# Designing a nanobody against HPr

The target is an HPr family phosphocarrier protein from Bacillota.

Target sequence: MKEITYKIKDKIGIHARPAGLLVKKASEFKSEISLSLGEKTVDAKKIFGVMSLGAKCGDEIRLAINGSDEETAQKELSAFLEENI

Starting nanobody, numbered sequentially along the chain: QVQLQESGGGLVQPGGSLRLSCAASGLPSSGDDMGWFRQAPGKEREFVAMISGKDGDTDYADSVKGRFTISRDNGKNTVYLQMDSLKPEDTAVYYCAAADDYSPGERVSGIGVSWGQGTQVTVSS

Co-folded model of the target and the binder:
């Protein structure tokens, strides 16, 4: 299992457009990918789940990645977050 | 194209109830995930409730749990939001939404959201 902790920089937070981009990126991987904010955890591959977190600028999110491609997923998702979120 | 039409909004006193309906047309024959979002003036659109198209599981925002119930009419592509014990902070435009996670073999982008035009709910004395 690999993890990412990331502080959101987007001024509006994870709204529909960045949520869709995140879901699209996460869906490239075979690993199970969960996204958490505080105590709430959702499937990072489902857009309504991602949007239901209500993550805002300055919030700290965590991704948990578990699967055969978890190392590649961690690397690419970390870069994705830094560039888009 | 997918079209979503909300109805059932209105003015209600605190503690009252409303039932919102969302009729969907243009959806594929199998059910997409559907849900409700709301937007108060000057605020961002926030998640309220969803119901899964595949197994009917539901999820709710913490602020509405125990007061709101989402349900779906099998065979009519209609989703309802029963809103009980309404509070002034529930005042918002309520939007029906459908997630495009249908047809996995086509990869239609599973990331699209179709929105309705919204229905106003006002909770005030």

All structures and outcomes here are a model's predictions, and none has been measured.

## CDR1, CDR2 and the target's Phe48

Phenylalanine in place of Met50, in the nanobody's CDR2, is predicted to leave binding about where it was. Both side chains lie against the target's Phe48, so an aromatic ring seems to offer little over flexible methionine. The starting design remains the running best.

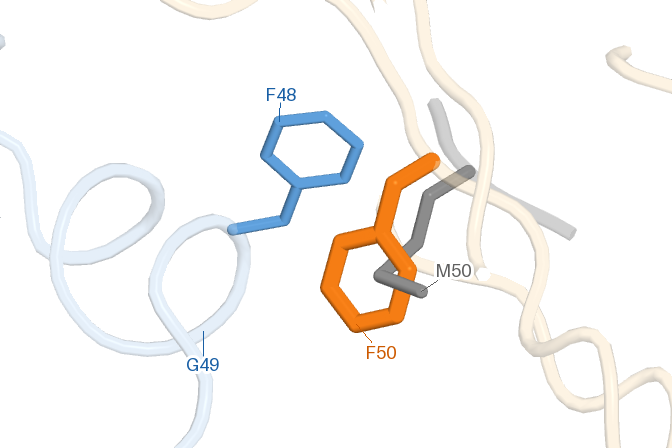
Phenylalanine in place of Met50 near the target's Phe48 and Gly49, with the old side chain gray, the new one orange and target residues blue. Throughout, dashed lines are the polar contacts of just the one model drawn; the text goes by what most predictions agree on, which may be fewer bonds.

The next candidate has alanine in place of Gly35 in CDR1 and histidine in place of Ile111 in CDR3. From what the model says, the pair likely enhances binding. Glycine only grazes the target's Phe48, whereas alanine's methyl group rests against it. Position 111 gives up its hold on the target's Val23 and Lys24 for light contact with Arg17, Gly20 and Ile47. This comparison cannot divide the credit, and both substitutions are carried forward.

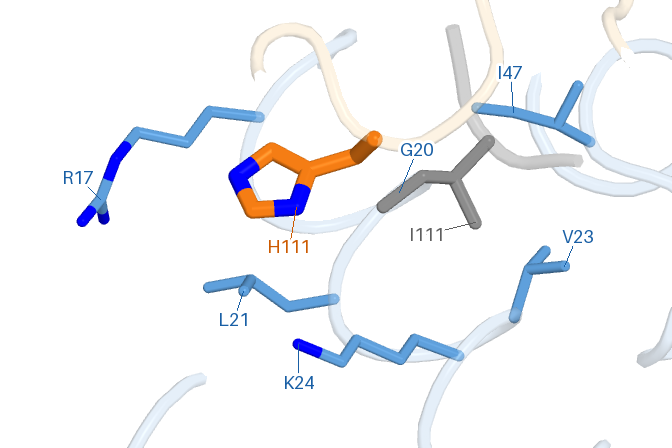
Histidine in place of Ile111, with the target's Arg17, Gly20, Val23, Lys24 and Ile47.

## CDR3 and the target's lysines

With lysine in place of Glu106 in CDR3, the nanobody is predicted to associate more readily than the running best. The glutamate makes no lasting contact, and the lysine merely brushes the target's Lys24, an unlikely partner for another positive charge. The benefit may be indirect, since the nanobody's Tyr102 now settles against the target's Gly20, Val23 and Ile47. Lys106 is kept.

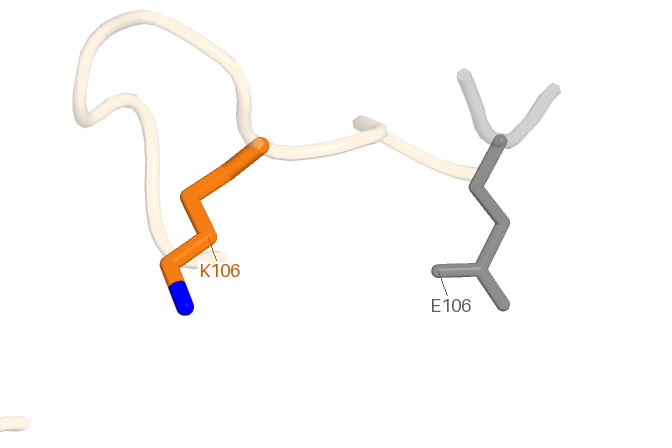
Lysine in place of Glu106, with the old binder laid onto the new pose.

Tryptophan in place of Asp59 in CDR2, together with glutamate back in place of Lys106, shifts predicted binding sharply for the worse. Asp59 forms a salt bridge with the target's Lys40, which neutral tryptophan cannot replace. Position 106 loses touch with the target, as does the framework's Glu44 with the target's Ile12, and the nanobody's Tyr102 loses part of its footing. Either substitution could be costly, and neither is kept.

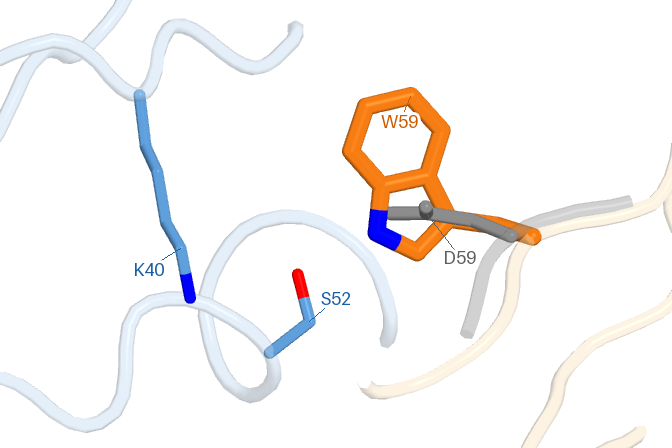
Tryptophan in place of Asp59, with the target's Lys40 and Ser52.

## CDR3 around the target's Ala16 and Arg17

Serine in place of His111 likely has little effect on binding, according to the model. In the running best, the histidine leans on the target's Arg17, while the smaller serine meets neighboring Ala16. The ring appears dispensable, but with no clear gain, histidine stays.

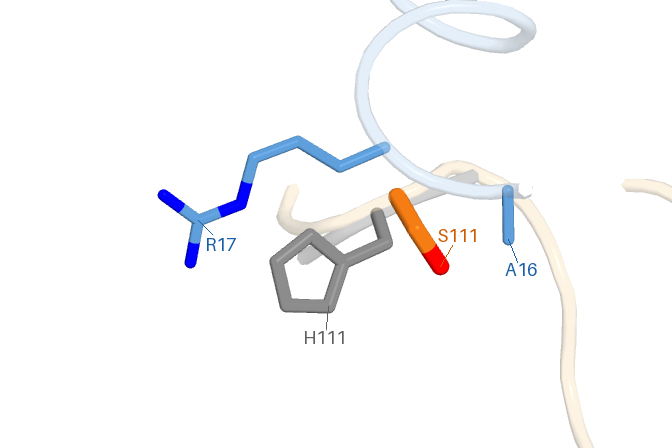
Serine in place of His111, beside the target's Ala16 and Arg17.

The candidate with tryptophan in place of Val113, also in CDR3, is expected to associate far less readily than the running best. Valine nestles against the target's hydrophobic Ile47 and Phe48. With tryptophan, the model cannot place the nanobody reliably, so the new contacts are unknown. The large ring system may simply not fit, and valine is retained.

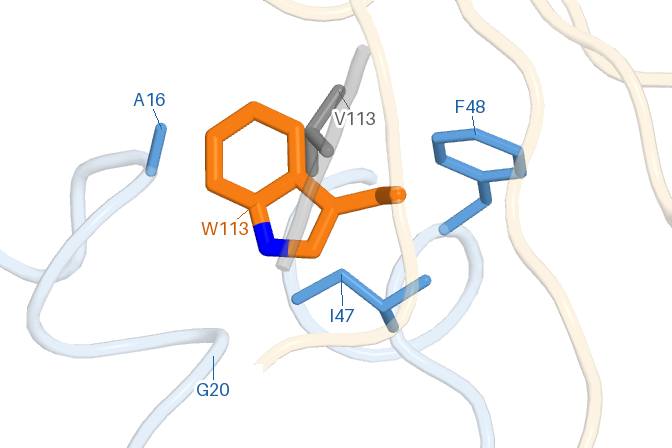
Tryptophan in place of Val113, with the target's Ala16, Gly20, Ile47 and Phe48.

Glutamate in place of the nanobody's Ser52 in CDR2, tyrosine in place of Gly110 and serine in place of His111 together shift predicted binding favorably. Position 52 has no persistent contact before or after, and Ser111 only skims the target's Ala16 and Arg17. Tyr110, however, lies along Arg17 and hydrogen-bonds to it, where glycine offered no stable contact. That is a plausible source of the gain, though it is not isolated here. All three join the running best.

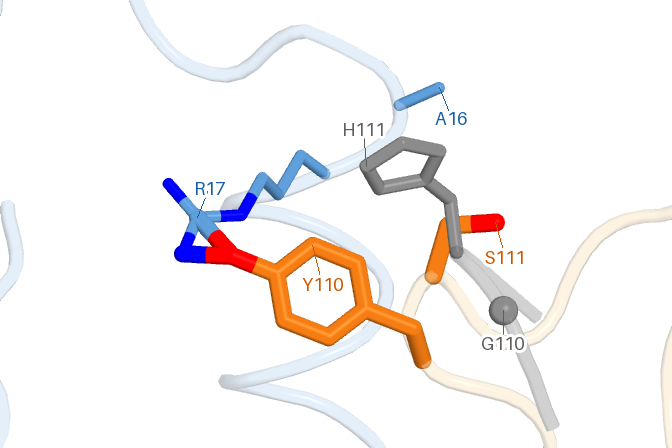
Tyrosine in place of Gly110 and serine in place of His111, by the target's Ala16 and Arg17.

From what the model says, lysine in place of Ser109 likely diminishes binding greatly. Neither residue at this CDR3 position engages the target consistently, but next door, Tyr110 loses its hydrogen bond to the target's Arg17. A long, positive side chain may disturb the loop, or be unwelcome near the target's basic Arg17 and Lys24. Serine stays.

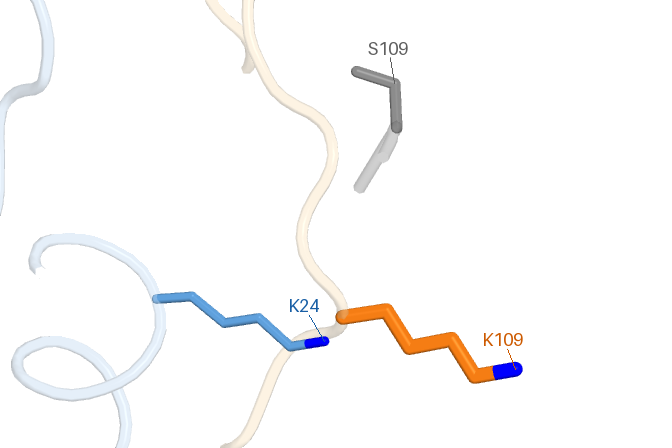
Lysine in place of Ser109 near the target's Lys24, with the old binder laid onto the new pose.

## The target's hydrophobic residues and Arg17

The variant with aspartate in place of Ala35 is predicted to associate much less readily, and it is set aside. Alanine's methyl sits against the target's Phe48, while the aspartate version yields no trustworthy arrangement of the complex. Burying a carboxylate against a nonpolar ring would strip away its water with little in return, which probably explains the loss.

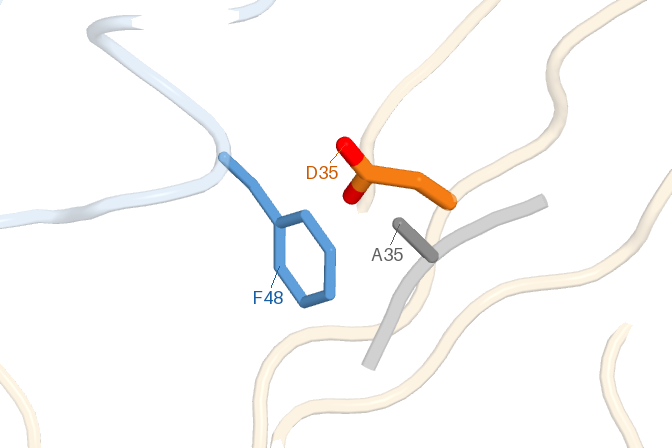
Aspartate in place of Ala35, next to the target's Phe48.

Valine in place of Tyr102 and leucine in place of Tyr110, both in CDR3, shift predicted binding unfavorably. Tyr102 covers the target's Val23 and Lys24, which the shorter valine no longer reaches reliably. Leu110 makes only glancing contact with the target's Arg17 and Gly20, and the hydrogen bond is gone. Either loss could matter, and both tyrosines remain.

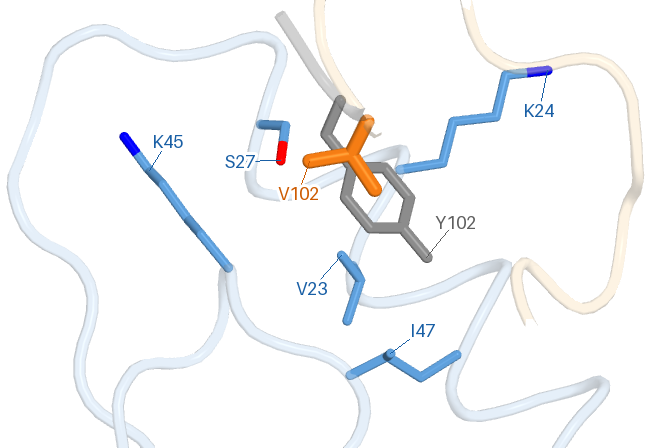
Valine in place of Tyr102, with the target's Val23, Lys24, Ser27 and Ile47.

Serine in place of Tyr110 likely makes little difference to binding, by the model's account. The ring's contact with the target's Arg17 disappears, but a hydrogen bond involving the backbone takes over, and the nanobody's Ser111 adds a backbone-to-backbone bond to the same arginine. Hydrogen bonding seems able to make up for the missing bulk. The running best keeps tyrosine.

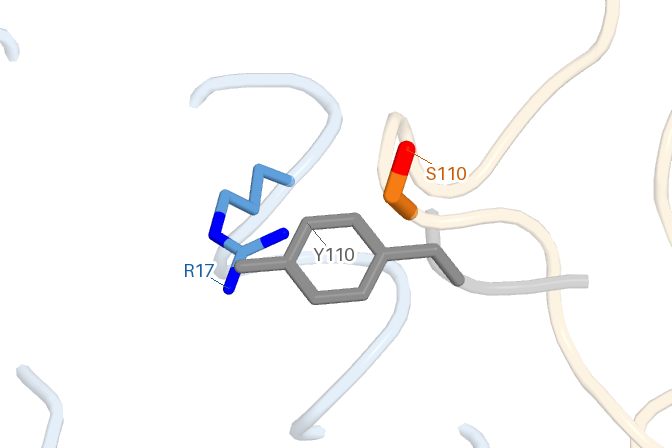
Serine in place of Tyr110, beside the target's Arg17.

With phenylalanine in place of Tyr102, the nanobody is expected to associate about as readily as the running best. The ring still covers the target's Val23 and Lys24, and also meets Gly20 and Ile47. This suggests that position 102 works through its aromatic surface and has little need of the hydroxyl. The substitution is not adopted.

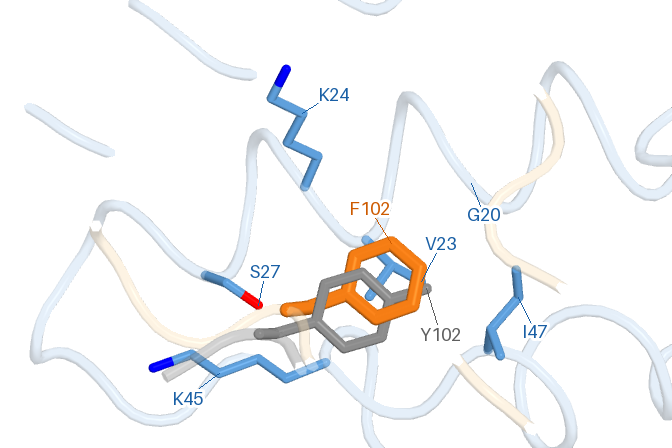
Phenylalanine in place of Tyr102, with the target's Gly20, Val23, Lys24 and Ile47.

## The CDR1 side of the interface

Glycine in place of Ala35, when put back into the running best, shifts predicted binding strongly in the unfavorable direction. Contact with the target's Phe48 fades to a graze. The nanobody also loses the salt bridge from Asp33 to the target's Lys46, and the contact from Trp115 to the target's Met51. This isolates the value of alanine, which stays: its methyl apparently fills a small gap without the charge that aspartate brings.

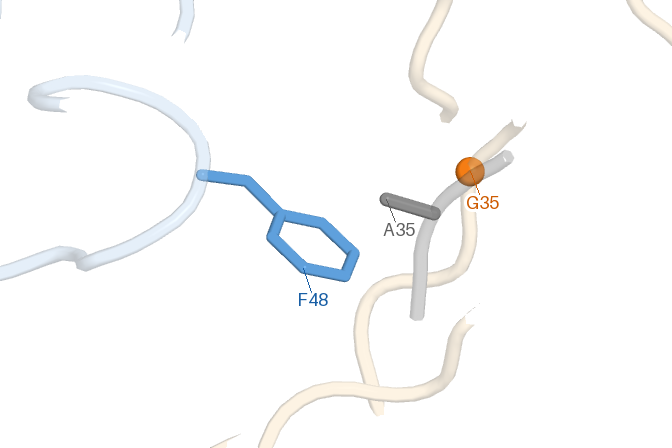
Glycine in place of Ala35, next to the target's Phe48.

From what the model says, threonine in place of Asp32 in CDR1 likely enhances binding. Neither side chain holds a contact with the target. Elsewhere, the nanobody's Ser111 gains a backbone-to-backbone hydrogen bond with the target's Arg17, while its Trp115 leaves the target's Met51. These distant changes do not clearly explain the improvement. Thr32 is carried forward.

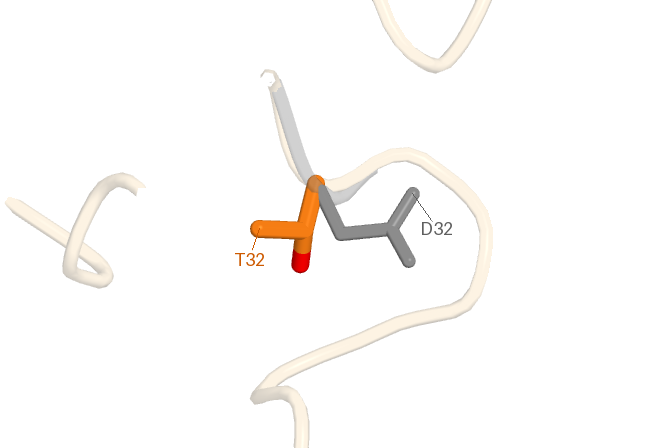
Threonine in place of Asp32, with no target residue close enough to be drawn.

## CDR3 along the target's helices

The candidate with arginine in place of Tyr110 and phenylalanine in place of Ser111 is predicted to associate less readily than the running best. Both positions lose their hydrogen bonds to the target's Arg17, and Arg110, which shares its charge, finds no lasting partner. Phe111 instead spreads over the target's Gly20, Val23, Lys24 and Ser27. Meanwhile, the nanobody's Tyr102 leaves the target's Ile47, and its Lys106 loses a backbone hydrogen bond to the target's Lys24. The new hydrophobic contact seems not to repay these losses, and the pair is dropped.

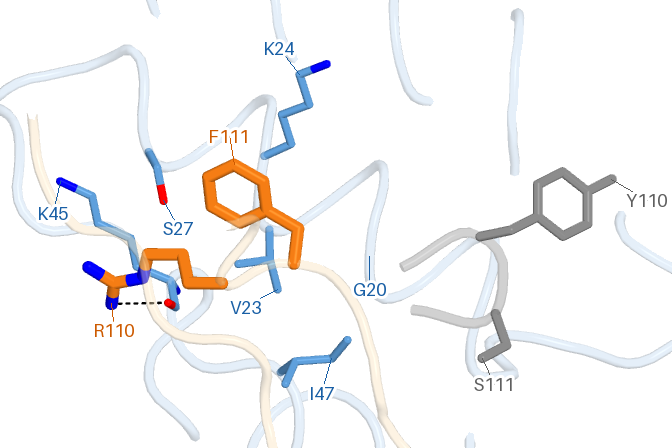
Arginine in place of Tyr110 and phenylalanine in place of Ser111, with the target's Gly20, Val23, Lys24 and Ser27 and the old binder laid onto the new pose.

Threonine in place of Tyr110 leaves predicted binding roughly unchanged. Like serine, it trades the ring's contacts for a backbone hydrogen bond with the target's Arg17. The nanobody's Tyr102 and Val108 gain contact with the target's Gly20, while its Ala99 slips off the target's Phe48. A small polar residue again looks sufficient, though tyrosine stays.

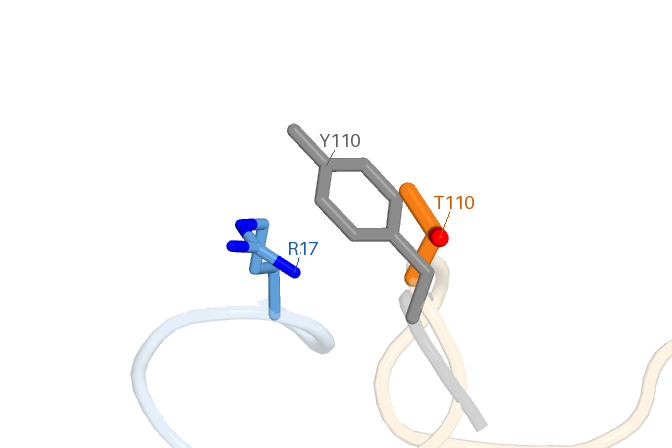
Threonine in place of Tyr110, beside the target's Arg17.

Proline in place of Ala99 in CDR3 likely diminishes binding, the model indicates. Proline keeps alanine's contact with the target's Phe48 and adds Ile47, and the nanobody's Tyr110 and Val113 pick up the target's Leu21 and Ala16, respectively. But the salt bridge to the target's Lys46 passes from the nanobody's Asp33 to Glu52, and Tyr102 lifts off the target's Val23 and Ile47. Proline's rigid backbone may reshape the loop at a net cost, so alanine is retained.

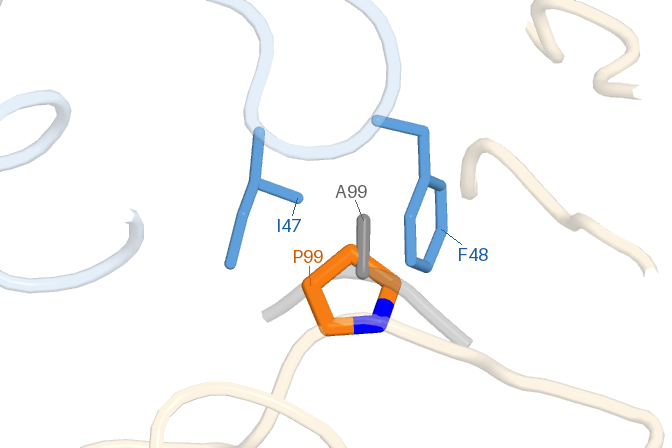
Proline in place of Ala99, with the target's Ile47 and Phe48.

With phenylalanine in place of both Tyr102 and Tyr110, and glycine in place of Ser111, the nanobody is expected to associate less readily than the running best. Phe102 keeps the target's Val23 and Ile47 and adds Gly20 and Lys24. Phe110 still rests on the target's Arg17, but neither it nor the loosely touching Gly111 hydrogen-bonds there. Since Phe102 alone was neutral earlier, suspicion falls on positions 110 and 111. None of the three is kept.

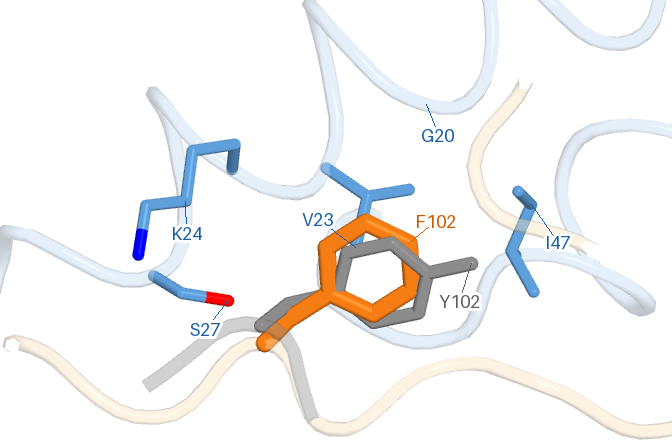
Phenylalanine in place of Tyr102, with the target's Gly20, Val23, Lys24, Ser27 and Ile47.

## What this target wants

The best design overall is the candidate that introduced Thr32, which also carries Ala35, Glu52, Lys106, Tyr110 and Ser111. It is predicted to bind far better than the start, and the model is confident of its interface.

Final sequence: QVQLQESGGGLVQPGGSLRLSCAASGLPSSGTDMAWFRQAPGKEREFVAMIEGKDGDTDYADSVKGRFTISRDNGKNTVYLQMDSLKPEDTAVYYCAAADDYSPGKRVSYSGVSWGQGTQVTVSS

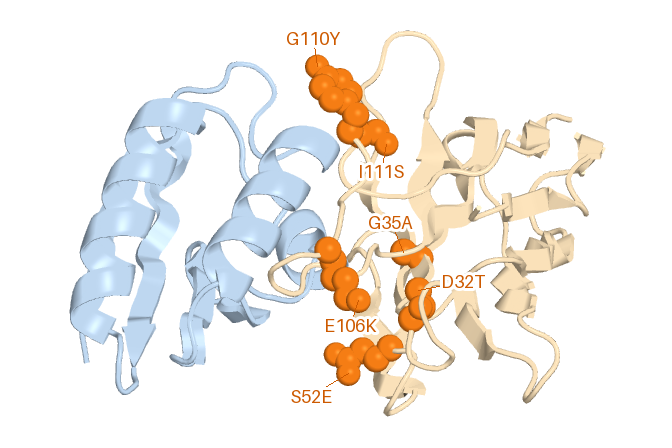
The whole final complex, with the target pale blue, the nanobody pale orange and side chains that differ from the start as orange spheres.

The predictions favor a close, mostly nonpolar fit around the target's Phe48, supplied by the nanobody's Ala35, Phe37, Met50, Ala97, Ala99 and Val113. Alanine suits position 35, valine suits 113, and either methionine or phenylalanine serves at 50. An aromatic ring at 102 covers the target's Val23 and Ile47.

Among polar contacts, they favor hydrogen bonds from positions 110 and 111 to the target's Arg17, with tyrosine, serine or threonine at 110 and serine at 111. The nanobody's Asp33 and Asp59 pair with the target's Lys46 and Lys40. Lysine at 106 and threonine at 32 also help, probably indirectly.

The predictions argue against glycine or aspartate at 35, proline at 99, lysine at 109 and tryptophan at 113. They also disfavor combinations that sacrifice the Arg17 hydrogen bonds or the Lys40 salt bridge, even when new hydrophobic contacts appear.